Engineer: What is the target, and where does the binder sit?

Analyst: It is a DUF6970 domain-containing protein from Bacteroidota, possibly just one domain of it. The binder, a nanobody, sits on a surface of loops, strands and part of a helix. All structures and outcomes here are computed predictions that no measurement has confirmed.

Engineer: The target sequence is MKPWSFITVLSLLVVISCKKEDGLPKDIPDCLRQTIETAKQNEYGIEEVVEYEYQGQIVYAHTPSSKIADAATPIYDVTCNYVCSVGGFGGPMISQCNGENFFDKAIKKRVIWTR

The starting nanobody is QVQLVESGGGLVQAGGSLRLSCAASGITFSINEMGWYRQAPGKERELVAGIYVGSGTTYYADSVKGRFTISRDNAKNTVYLQMNSLKPEDTAVYYCAARLFGPDIREYWGQGTQVTVSS

Here is the predicted structure of the unmutated complex.
Amino acid sequence: MKPWSFITVLSLLVVISCKKEDGLPKDIPDCLRQTIETAKQNEYGIEEVVEYEYQGQIVYAHTPSSKIADAATPIYDVTCNYVCSVGGFGGPMISQCNGENFFDKAIKKRVIWTR
Amino acid sequence: QVQLVESGGGLVQAGGSLRLSCAASGITFSINEMGWYRQAPGKERELVAGIYVGSGTTYYADSVKGRFTISRDNAKNTVYLQMNSLKPEDTAVYYCAARLFGPDIREYWGQGTQVTVSS
């Protein structure tokens, strides 16, 4: 019986994660990539996108420009659906994250993009 | 083009009431929050009240808690500020603000409405 050349199981699904030509990681959601490309065209909006782990999920905080008074930081999931936000017109301690401070509970993973 | 139009300002005696309205039009992103700021002569603009449109969570400056109530009508993209037990210290230009979340963060301001509370 000839050895099964499907020892090709070793042909490994090596997922090589590196940055695309836009300087962003390859392993971010496509919708987030589009959001960042849009943000680059508007100096007066999102300043930074930061990846966090929050409640067992990967989420993305969209840090607002310091030029926006009382700005909120919205938090989005990997499908770019709104999760919650911290801050806003009510000040930096106002929370839509079930009354908890997102930045106290979430684990910062990496900065995806900064202006 | 996004526009915020305030109405309902005016002159009222201390202890009286006014109801401000702010209608938003030309919306191309989802409104995340709307609120009211005020600015008295010689003072910085300060928060009065705000509301998160999705959750309905409200917040108030300490100086107005228990006297002012913010509410919204989602069908009209309109927020209201019910101002009761008005004091001379509430005299200011009141500005509506909206913050929109979408592919970016945008904020818009109305032109303001004068509220004058006489002794």
């Amino acid at each position: 019986m000839k050895p099964w050349s499907f020892i090709t199981v070793l042909s490994l699904l090596v997922v090589i994660s590196c940055k695309k030509e836009d300087g962003l990681p390859k392993d971010i959601p496509d919708c987030l990539r589009q959001t960042i490309e849009t943000a680059k065209q508007n100096e007066y909006g999102i300043e930074e996108v930061v990846e966090y782990e929050y409640q067992g999920q990967i989420v993305y905080a969209h840090t607002p420009s310091s030029k926006i008074a009382d700005a909120a930081t919205p938090i989005y999931d990997v499908t770019c659906n709104y999760v919650c936000s911290v801050g806003g017109f009510g000040g930096p301690m106002i929370s839509q994250c079930n009354g908890e401070n997102f930045f106290d509970k979430a684990i910062k993973k990496r900065v995806i993009w900064t202006r | 083009q996004v526009q915020l139009v305030e109405s309902g300002g005016g002159l009222v005696q201390a202890g009286g009431s006014l109801r401000l309205s702010c209608a938003a039009s030309g919306i191309t992103f989802s409104i995340n929050e709307m609120g009211w700021y005020r600015q008295a002569p010689g003072k910085e603009r300060e928060l009065v009240a705000g509301i998160y449109v999705g959750s309905g969570t409200t917040y108030y400056a300490d100086s107005v808690k228990g006297r002012f109530t913010i509410s919204r009508d989602n069908a009209k993209n309109t927020v209201y500020l019910q101002m009761n037990s008005l004091k001379p210290e509430d005299t200011a230009v009141y500005y509506c603000a909206a913050r929109l979340f979408g592919p970016d963060i945008r904020e818009y301001w109305g032109q303001g409405t004068q509220v004058t509370v006489s002794s």

Numbering is sequential along each chain, and every change is in the binder. Is binding preserved, improved or reduced following Tyr52Ser with Phe101Val?

Analyst: Reduced, in the prediction. In CDR2, Tyr52 hydrogen-bonds to the target's Gly87 backbone and rests against its Ile94 and Gln96. In CDR3, Phe101 covers target Ala72 and Pro74. Replacing both rings with smaller groups may leave gaps, but the candidate has no reliable placement to confirm that.

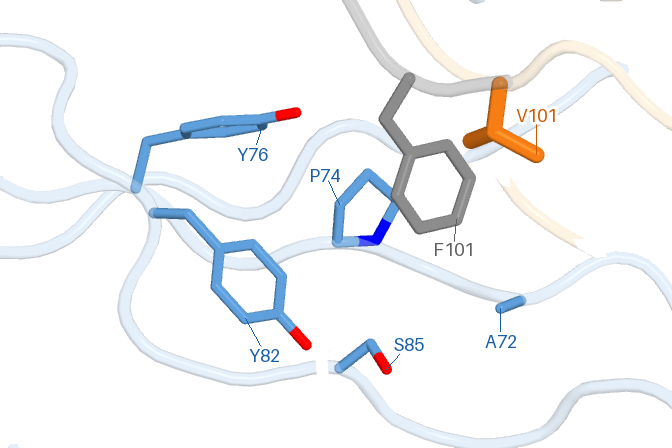
Phe101Val near target Ala72, Pro74 and Tyr76, with the old side chain gray, the new one orange and target residues blue. Dashes in these pictures mark polar contacts in a single prediction; the text follows the consensus of the predictions, so the two can differ.

Engineer: What would you expect from Ile105Leu?

Analyst: Weaker binding, likely. CDR3's Ile105 nestles among target Ile46, Pro64, Ile68 and Pro74. Leucine is equally greasy but branches farther from the backbone, and its docking is uncertain. I infer that shape matters in this hollow.

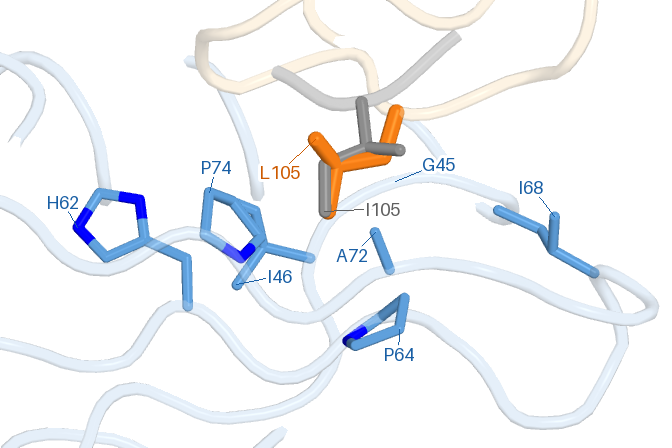
Ile105Leu among target Ile46, Pro64, Ile68 and Pro74.

Engineer: Judge Asn32Leu with Glu107Thr: does binding drop?

Analyst: No, it is predicted to climb sharply, making this the best design so far. CDR1's Asn32 only grazes target Tyr82 and Ser85, whereas leucine lies against the Tyr82 ring. In CDR3, Glu107 touches target Ile68, while threonine meets Phe89. Less polar side chains plausibly suit these surfaces, though neither change can take sole credit.

CDR3 also rearranges. Gly102 gains a backbone hydrogen bond to target Tyr76, and Pro103 and Asp104 reach target Tyr44. Phe101 leaves target Ala72 and Pro74, and Asp104 loses its bond to target Asn42.

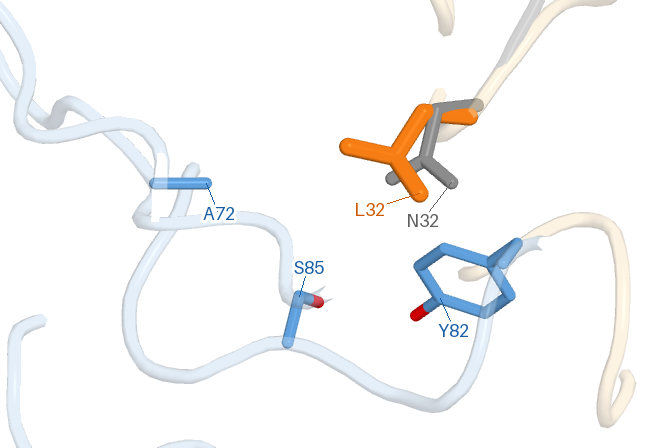
Asn32Leu beside target Tyr82 and Ser85.

Engineer: Does Tyr52Arg with Gly102Phe lose or gain affinity against that design?

Analyst: It loses a great deal of predicted affinity. Tyr52 now hydrogen-bonds to target Tyr82 and Ser85, and arginine replaces its ring with a flexible, charged chain. Phenylalanine may crowd the spot where Gly102 bonds to target Tyr76. With no dependable pose, both explanations are tentative.

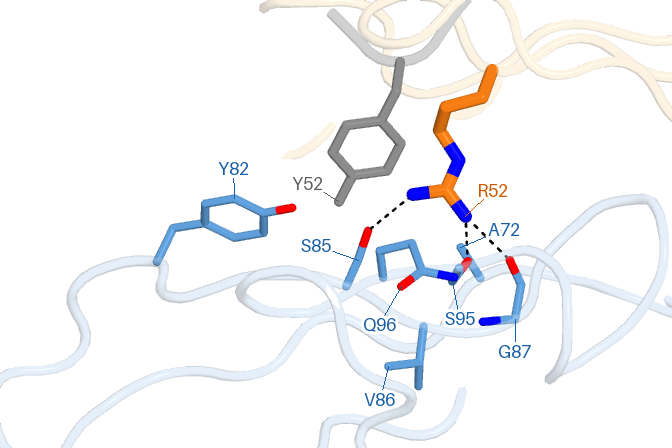
Tyr52Arg near target Tyr82, Ser85 and Gln96.

Engineer: How does binding respond to Gly102Asn with Pro103Lys?

Analyst: It is greatly reduced in the model, which finds no convincing fit. Glycine permits unusual backbone angles and proline restricts them. Replacing both may reshape the turn that reaches target Tyr76 and Tyr44.

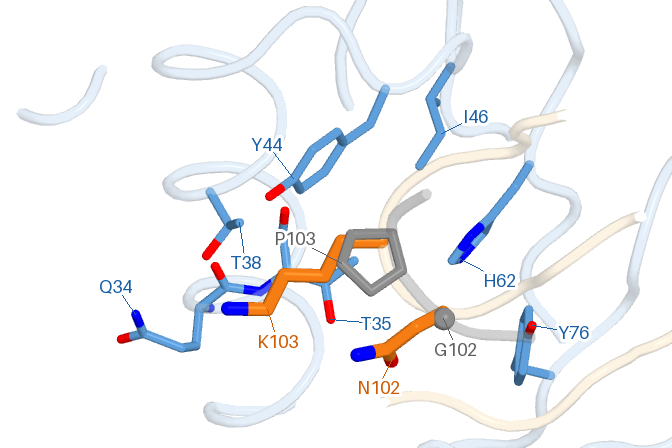
Gly102Asn and Pro103Lys laid onto the earlier design's pose, near target Tyr44 and Tyr76.

Engineer: What should I expect from Ala98Leu with Ile105Asn?

Analyst: Much weaker binding, probably. CDR3's Ala98 only brushes target Phe89, and leucine may not fit there. Ile105 contacts target Gly45, Ile46 and Pro64, a largely nonpolar setting that would poorly repay burying asparagine's amide. The new contacts are unresolved.

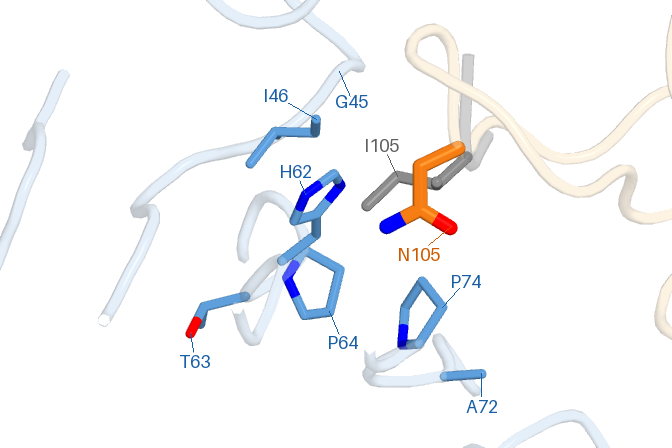
Ile105Asn near target Gly45, Ile46 and Pro64.

Engineer: Does binding drop with Asp104Gly and Arg106Asp?

Analyst: Yes, the prediction drops steeply, with no clear docking. Asp104 leans on target Tyr44, while Arg106 touches that ring and bonds to the target's Glu43 backbone. Glycine removes a side chain, and aspartate at 106 could be repelled by Glu43.

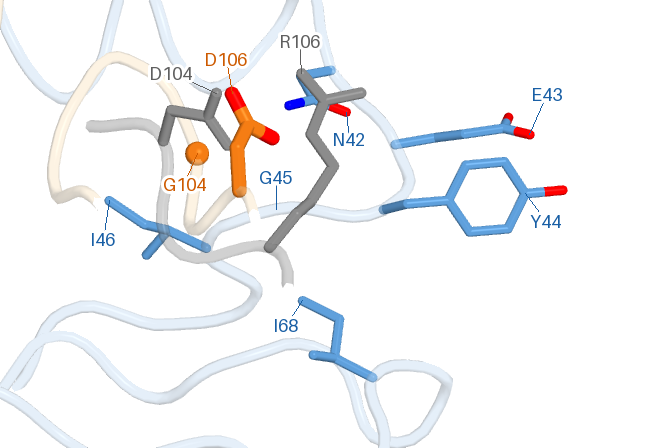
Asp104Gly and Arg106Asp near target Glu43 and Tyr44.

Engineer: Is affinity lost or gained with Thr57Ile and Tyr59Phe in CDR2?

Analyst: Predicted affinity is lost. Position 57 stays peripheral, skimming target Ser95 instead of Gln96. Phe59 keeps target Gly90 and trades Ile94 for Phe89, but lacks the hydroxyl that bonds Tyr59 to Gln96. That may be the cost, although binder Arg99 also loses target Ala71.

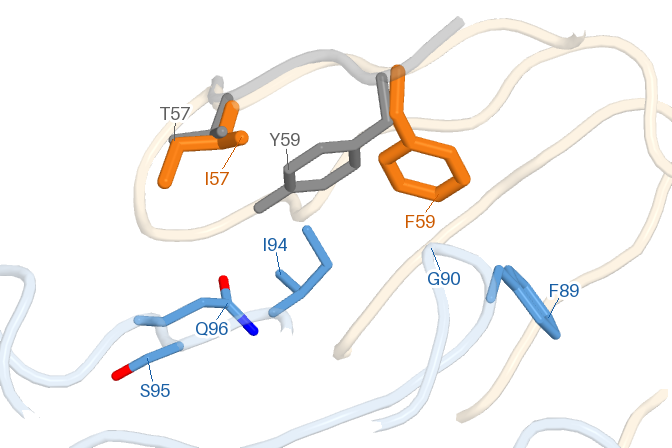
Thr57Ile and Tyr59Phe near target Phe89, Ile94, Ser95 and Gln96.

Engineer: Do Glu33Trp and Tyr52Val preserve, improve or reduce binding?

Analyst: They reduce modelled binding severely. CDR1's Glu33 lies along target Gly88 and Phe89 and hydrogen-bonds to the Phe89 backbone. Tryptophan is bulky and lacks that carboxylate, while valine gives up Tyr52's ring and hydroxyl. No trustworthy pose emerges.

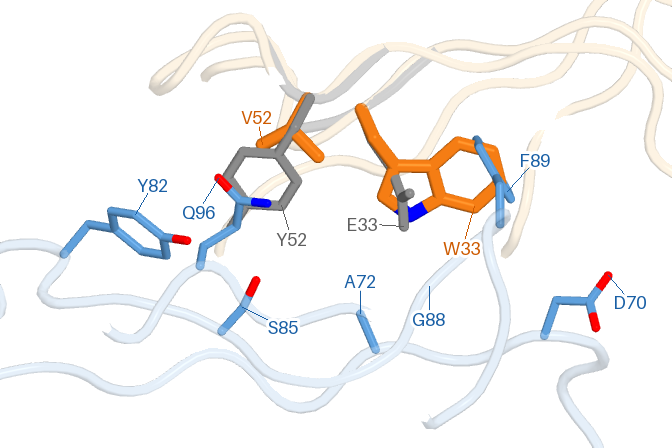
Glu33Trp and Tyr52Val laid onto the earlier design's pose, near target Tyr82, Gly88 and Phe89.

Engineer: What would you expect from Tyr52Ser with Ala98Tyr?

Analyst: Far weaker binding, likely, with the placement in doubt. Serine keeps a hydroxyl but probably cannot match Tyr52's reach toward target Tyr82, Ser85 and Gln96. Tyrosine at 98 may crowd the space near target Phe89.

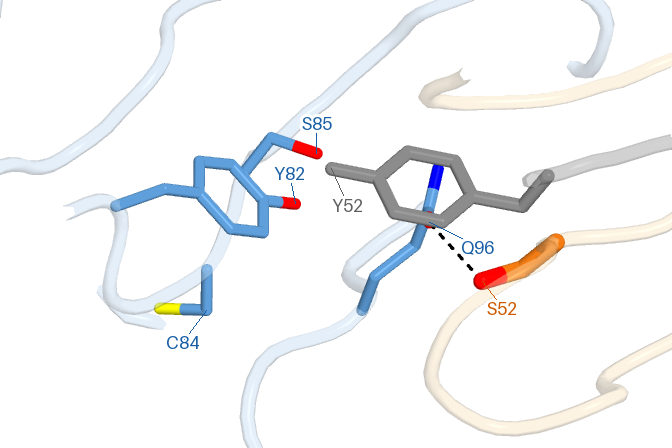
Tyr52Ser near target Tyr82, Ser85 and Gln96.

Engineer: Judge Gly35Phe with Phe101Val: does binding fall?

Analyst: Yes, predicted binding falls a long way. CDR1's Gly35 just touches target Phe89, so an added ring might clash, and valine may not preserve Phe101's contact with target Tyr82. The model cannot place this candidate securely.

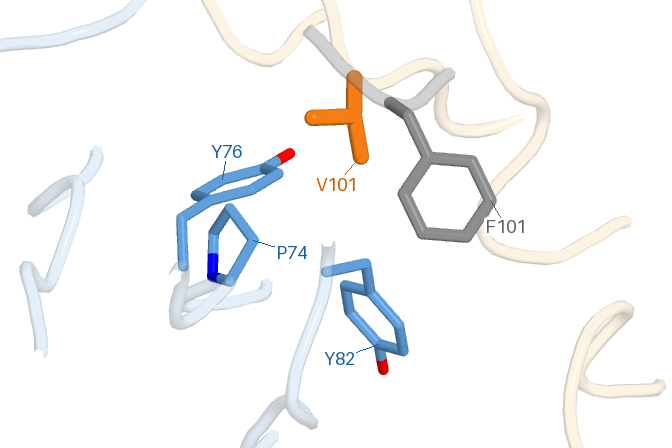
Phe101Val laid onto the earlier design's pose, near target Pro74, Tyr76 and Tyr82.

Engineer: Does Ser55Asp lose or gain affinity?

Analyst: It loses heavily in the prediction. CDR2's Ser55 hydrogen-bonds to target Gln96, which aspartate scarcely contacts. Binder Tyr59 gains target Phe89 and binder Phe101 gains target Tyr76, without compensating. This spot seems to prefer a small neutral hydroxyl to a charge.

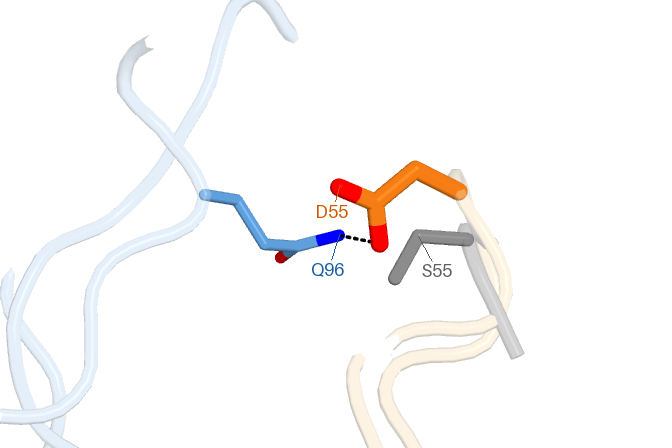
Ser55Asp beside target Gln96.

Engineer: Is binding preserved, improved or reduced following Arg99Phe?

Analyst: Greatly improved, by the prediction, and this becomes the best design so far. CDR3's Arg99 bonds to the target's Asp70 backbone and touches its Ala71 and Phe89. Phenylalanine forfeits the bond, keeps the other contacts and adds Ala72. A ring probably suits this nonpolar patch better than a charge does.

Binder Phe101 also gains target Pro74 and Tyr76, and Asp104 gains target Ala39. Meanwhile Pro103 and Asp104 leave target Tyr44, and Ile105 loses its backbone bond to it.

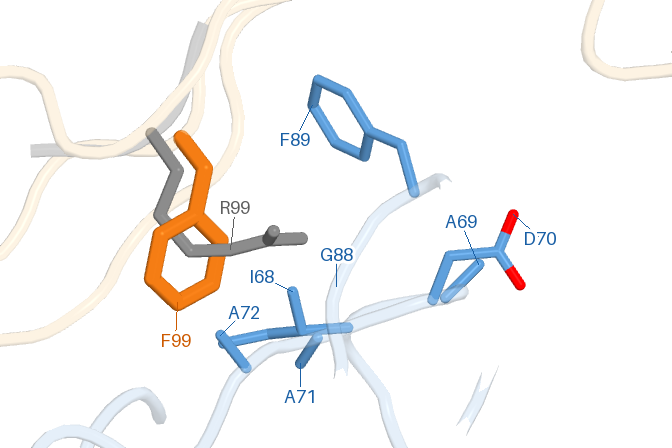
Arg99Phe among target Asp70, Ala71, Ala72 and Phe89.

Engineer: What should I expect from Tyr59Leu with Ile105Met?

Analyst: Weaker binding, probably. Leu59 keeps target Gly90 and trades Ile94 for Phe89. Met105 retains all of isoleucine's neighbors, so contacts there explain little. Elsewhere, binder Pro103 gains target Thr38, but Ala97 loses target Phe89, and Asp104 loses target Ala39 and its bond to the Ile46 backbone. Either change could be responsible.

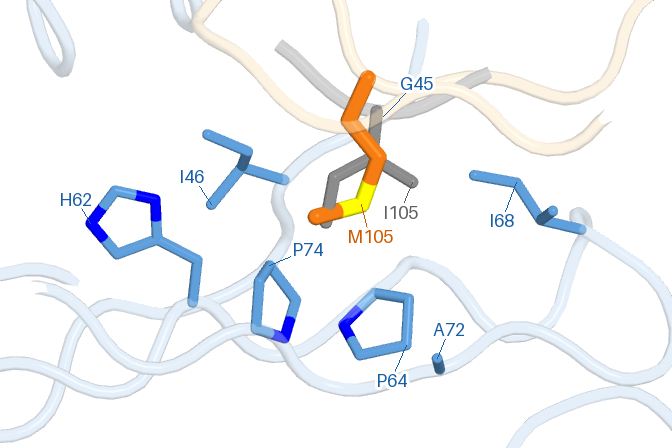
Ile105Met among target Ile46, His62, Pro64 and Ile68.

Engineer: Does binding drop with Ser30Gly and Tyr52Phe?

Analyst: No, it is predicted to climb, giving a new best design so far. CDR1's position 30 has no lasting target contact either way. Phe52 stays against target Ile94 and Gln96 without the bond Tyr52 makes to the Gly87 backbone in the preceding design, so that hydroxyl seems dispensable. Binder Ile105 also loses target His62. The contacts don't account for the gain.

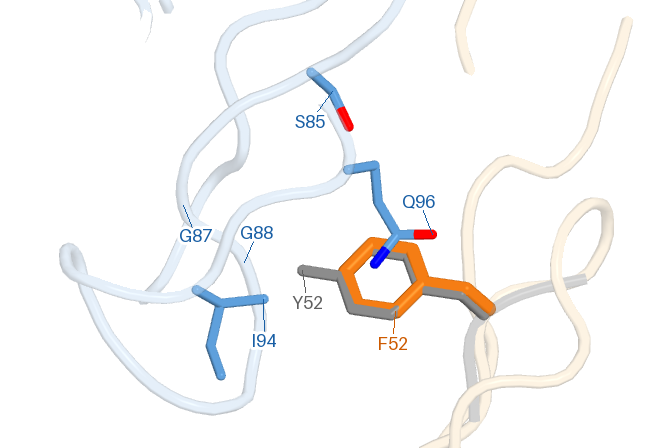
Tyr52Phe near target Gly87, Ile94 and Gln96.

Engineer: Is affinity lost or gained with Glu33Val and Thr107Leu?

Analyst: Much is lost, according to the model, and no stable placement appears. Valine cannot make Glu33's hydrogen bond to the target's Phe89 backbone, and leucine adds bulk where Thr107 already meets Phe89. Either could disturb the fit.

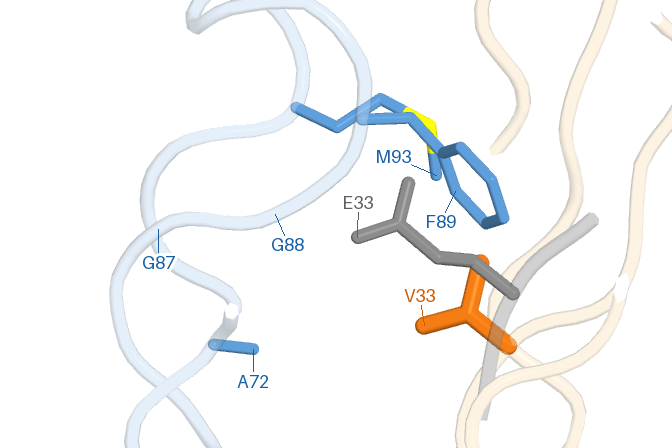
Glu33Val beside target Gly88 and Phe89.

Engineer: Which design is best overall?

Analyst: The one carrying Ser30Gly, Asn32Leu, Tyr52Phe, Arg99Phe and Glu107Thr. It is predicted to bind far better than the start, with a confidently modelled interface.

Its sequence is QVQLVESGGGLVQAGGSLRLSCAASGITFGILEMGWYRQAPGKERELVAGIFVGSGTTYYADSVKGRFTISRDNAKNTVYLQMNSLKPEDTAVYYCAAFLFGPDIRTYWGQGTQVTVSS

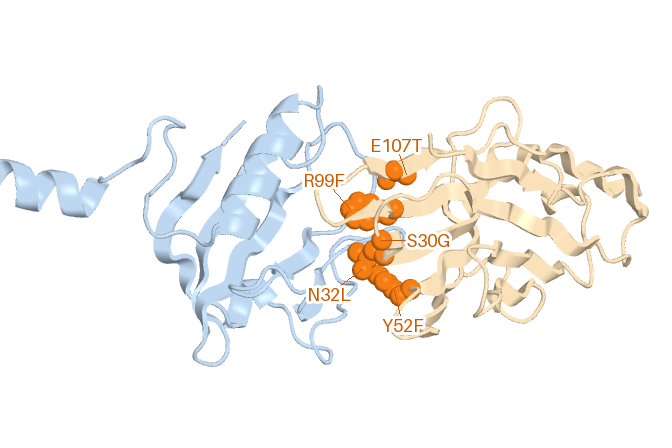
The final complex, with the target pale blue, the binder pale orange and side chains that differ from the start as orange spheres.

Engineer: So what does this target want from a binder?

Analyst: The predictions favor enclosing the target's Phe89 with binder Tyr37, Leu47, Tyr59, Ala97, Phe99 and Thr107. They also favor nonpolar side chains elsewhere: Leu32 on target Tyr82, a ring at 52 over target Ile94 and Gln96, Phe101 against target Pro74 and Tyr76, and Ile105 by target Ile46 and Pro64.

The polar links to keep run from binder Glu33 to the target's Phe89 backbone, Tyr37 to Asp70, Ser55 to Gln96, Gly102 to Tyr76, Asp104 to Asn42 and Ile46, and Arg106 to Tyr44.

The clearest things to avoid are aspartate at 55, leucine at 105 and arginine rather than phenylalanine at 99. Adding bulk at 35, 98 or 102, removing the rings at 52 or 101, and replacing Glu33 also look unfavorable, though that evidence comes only from paired changes.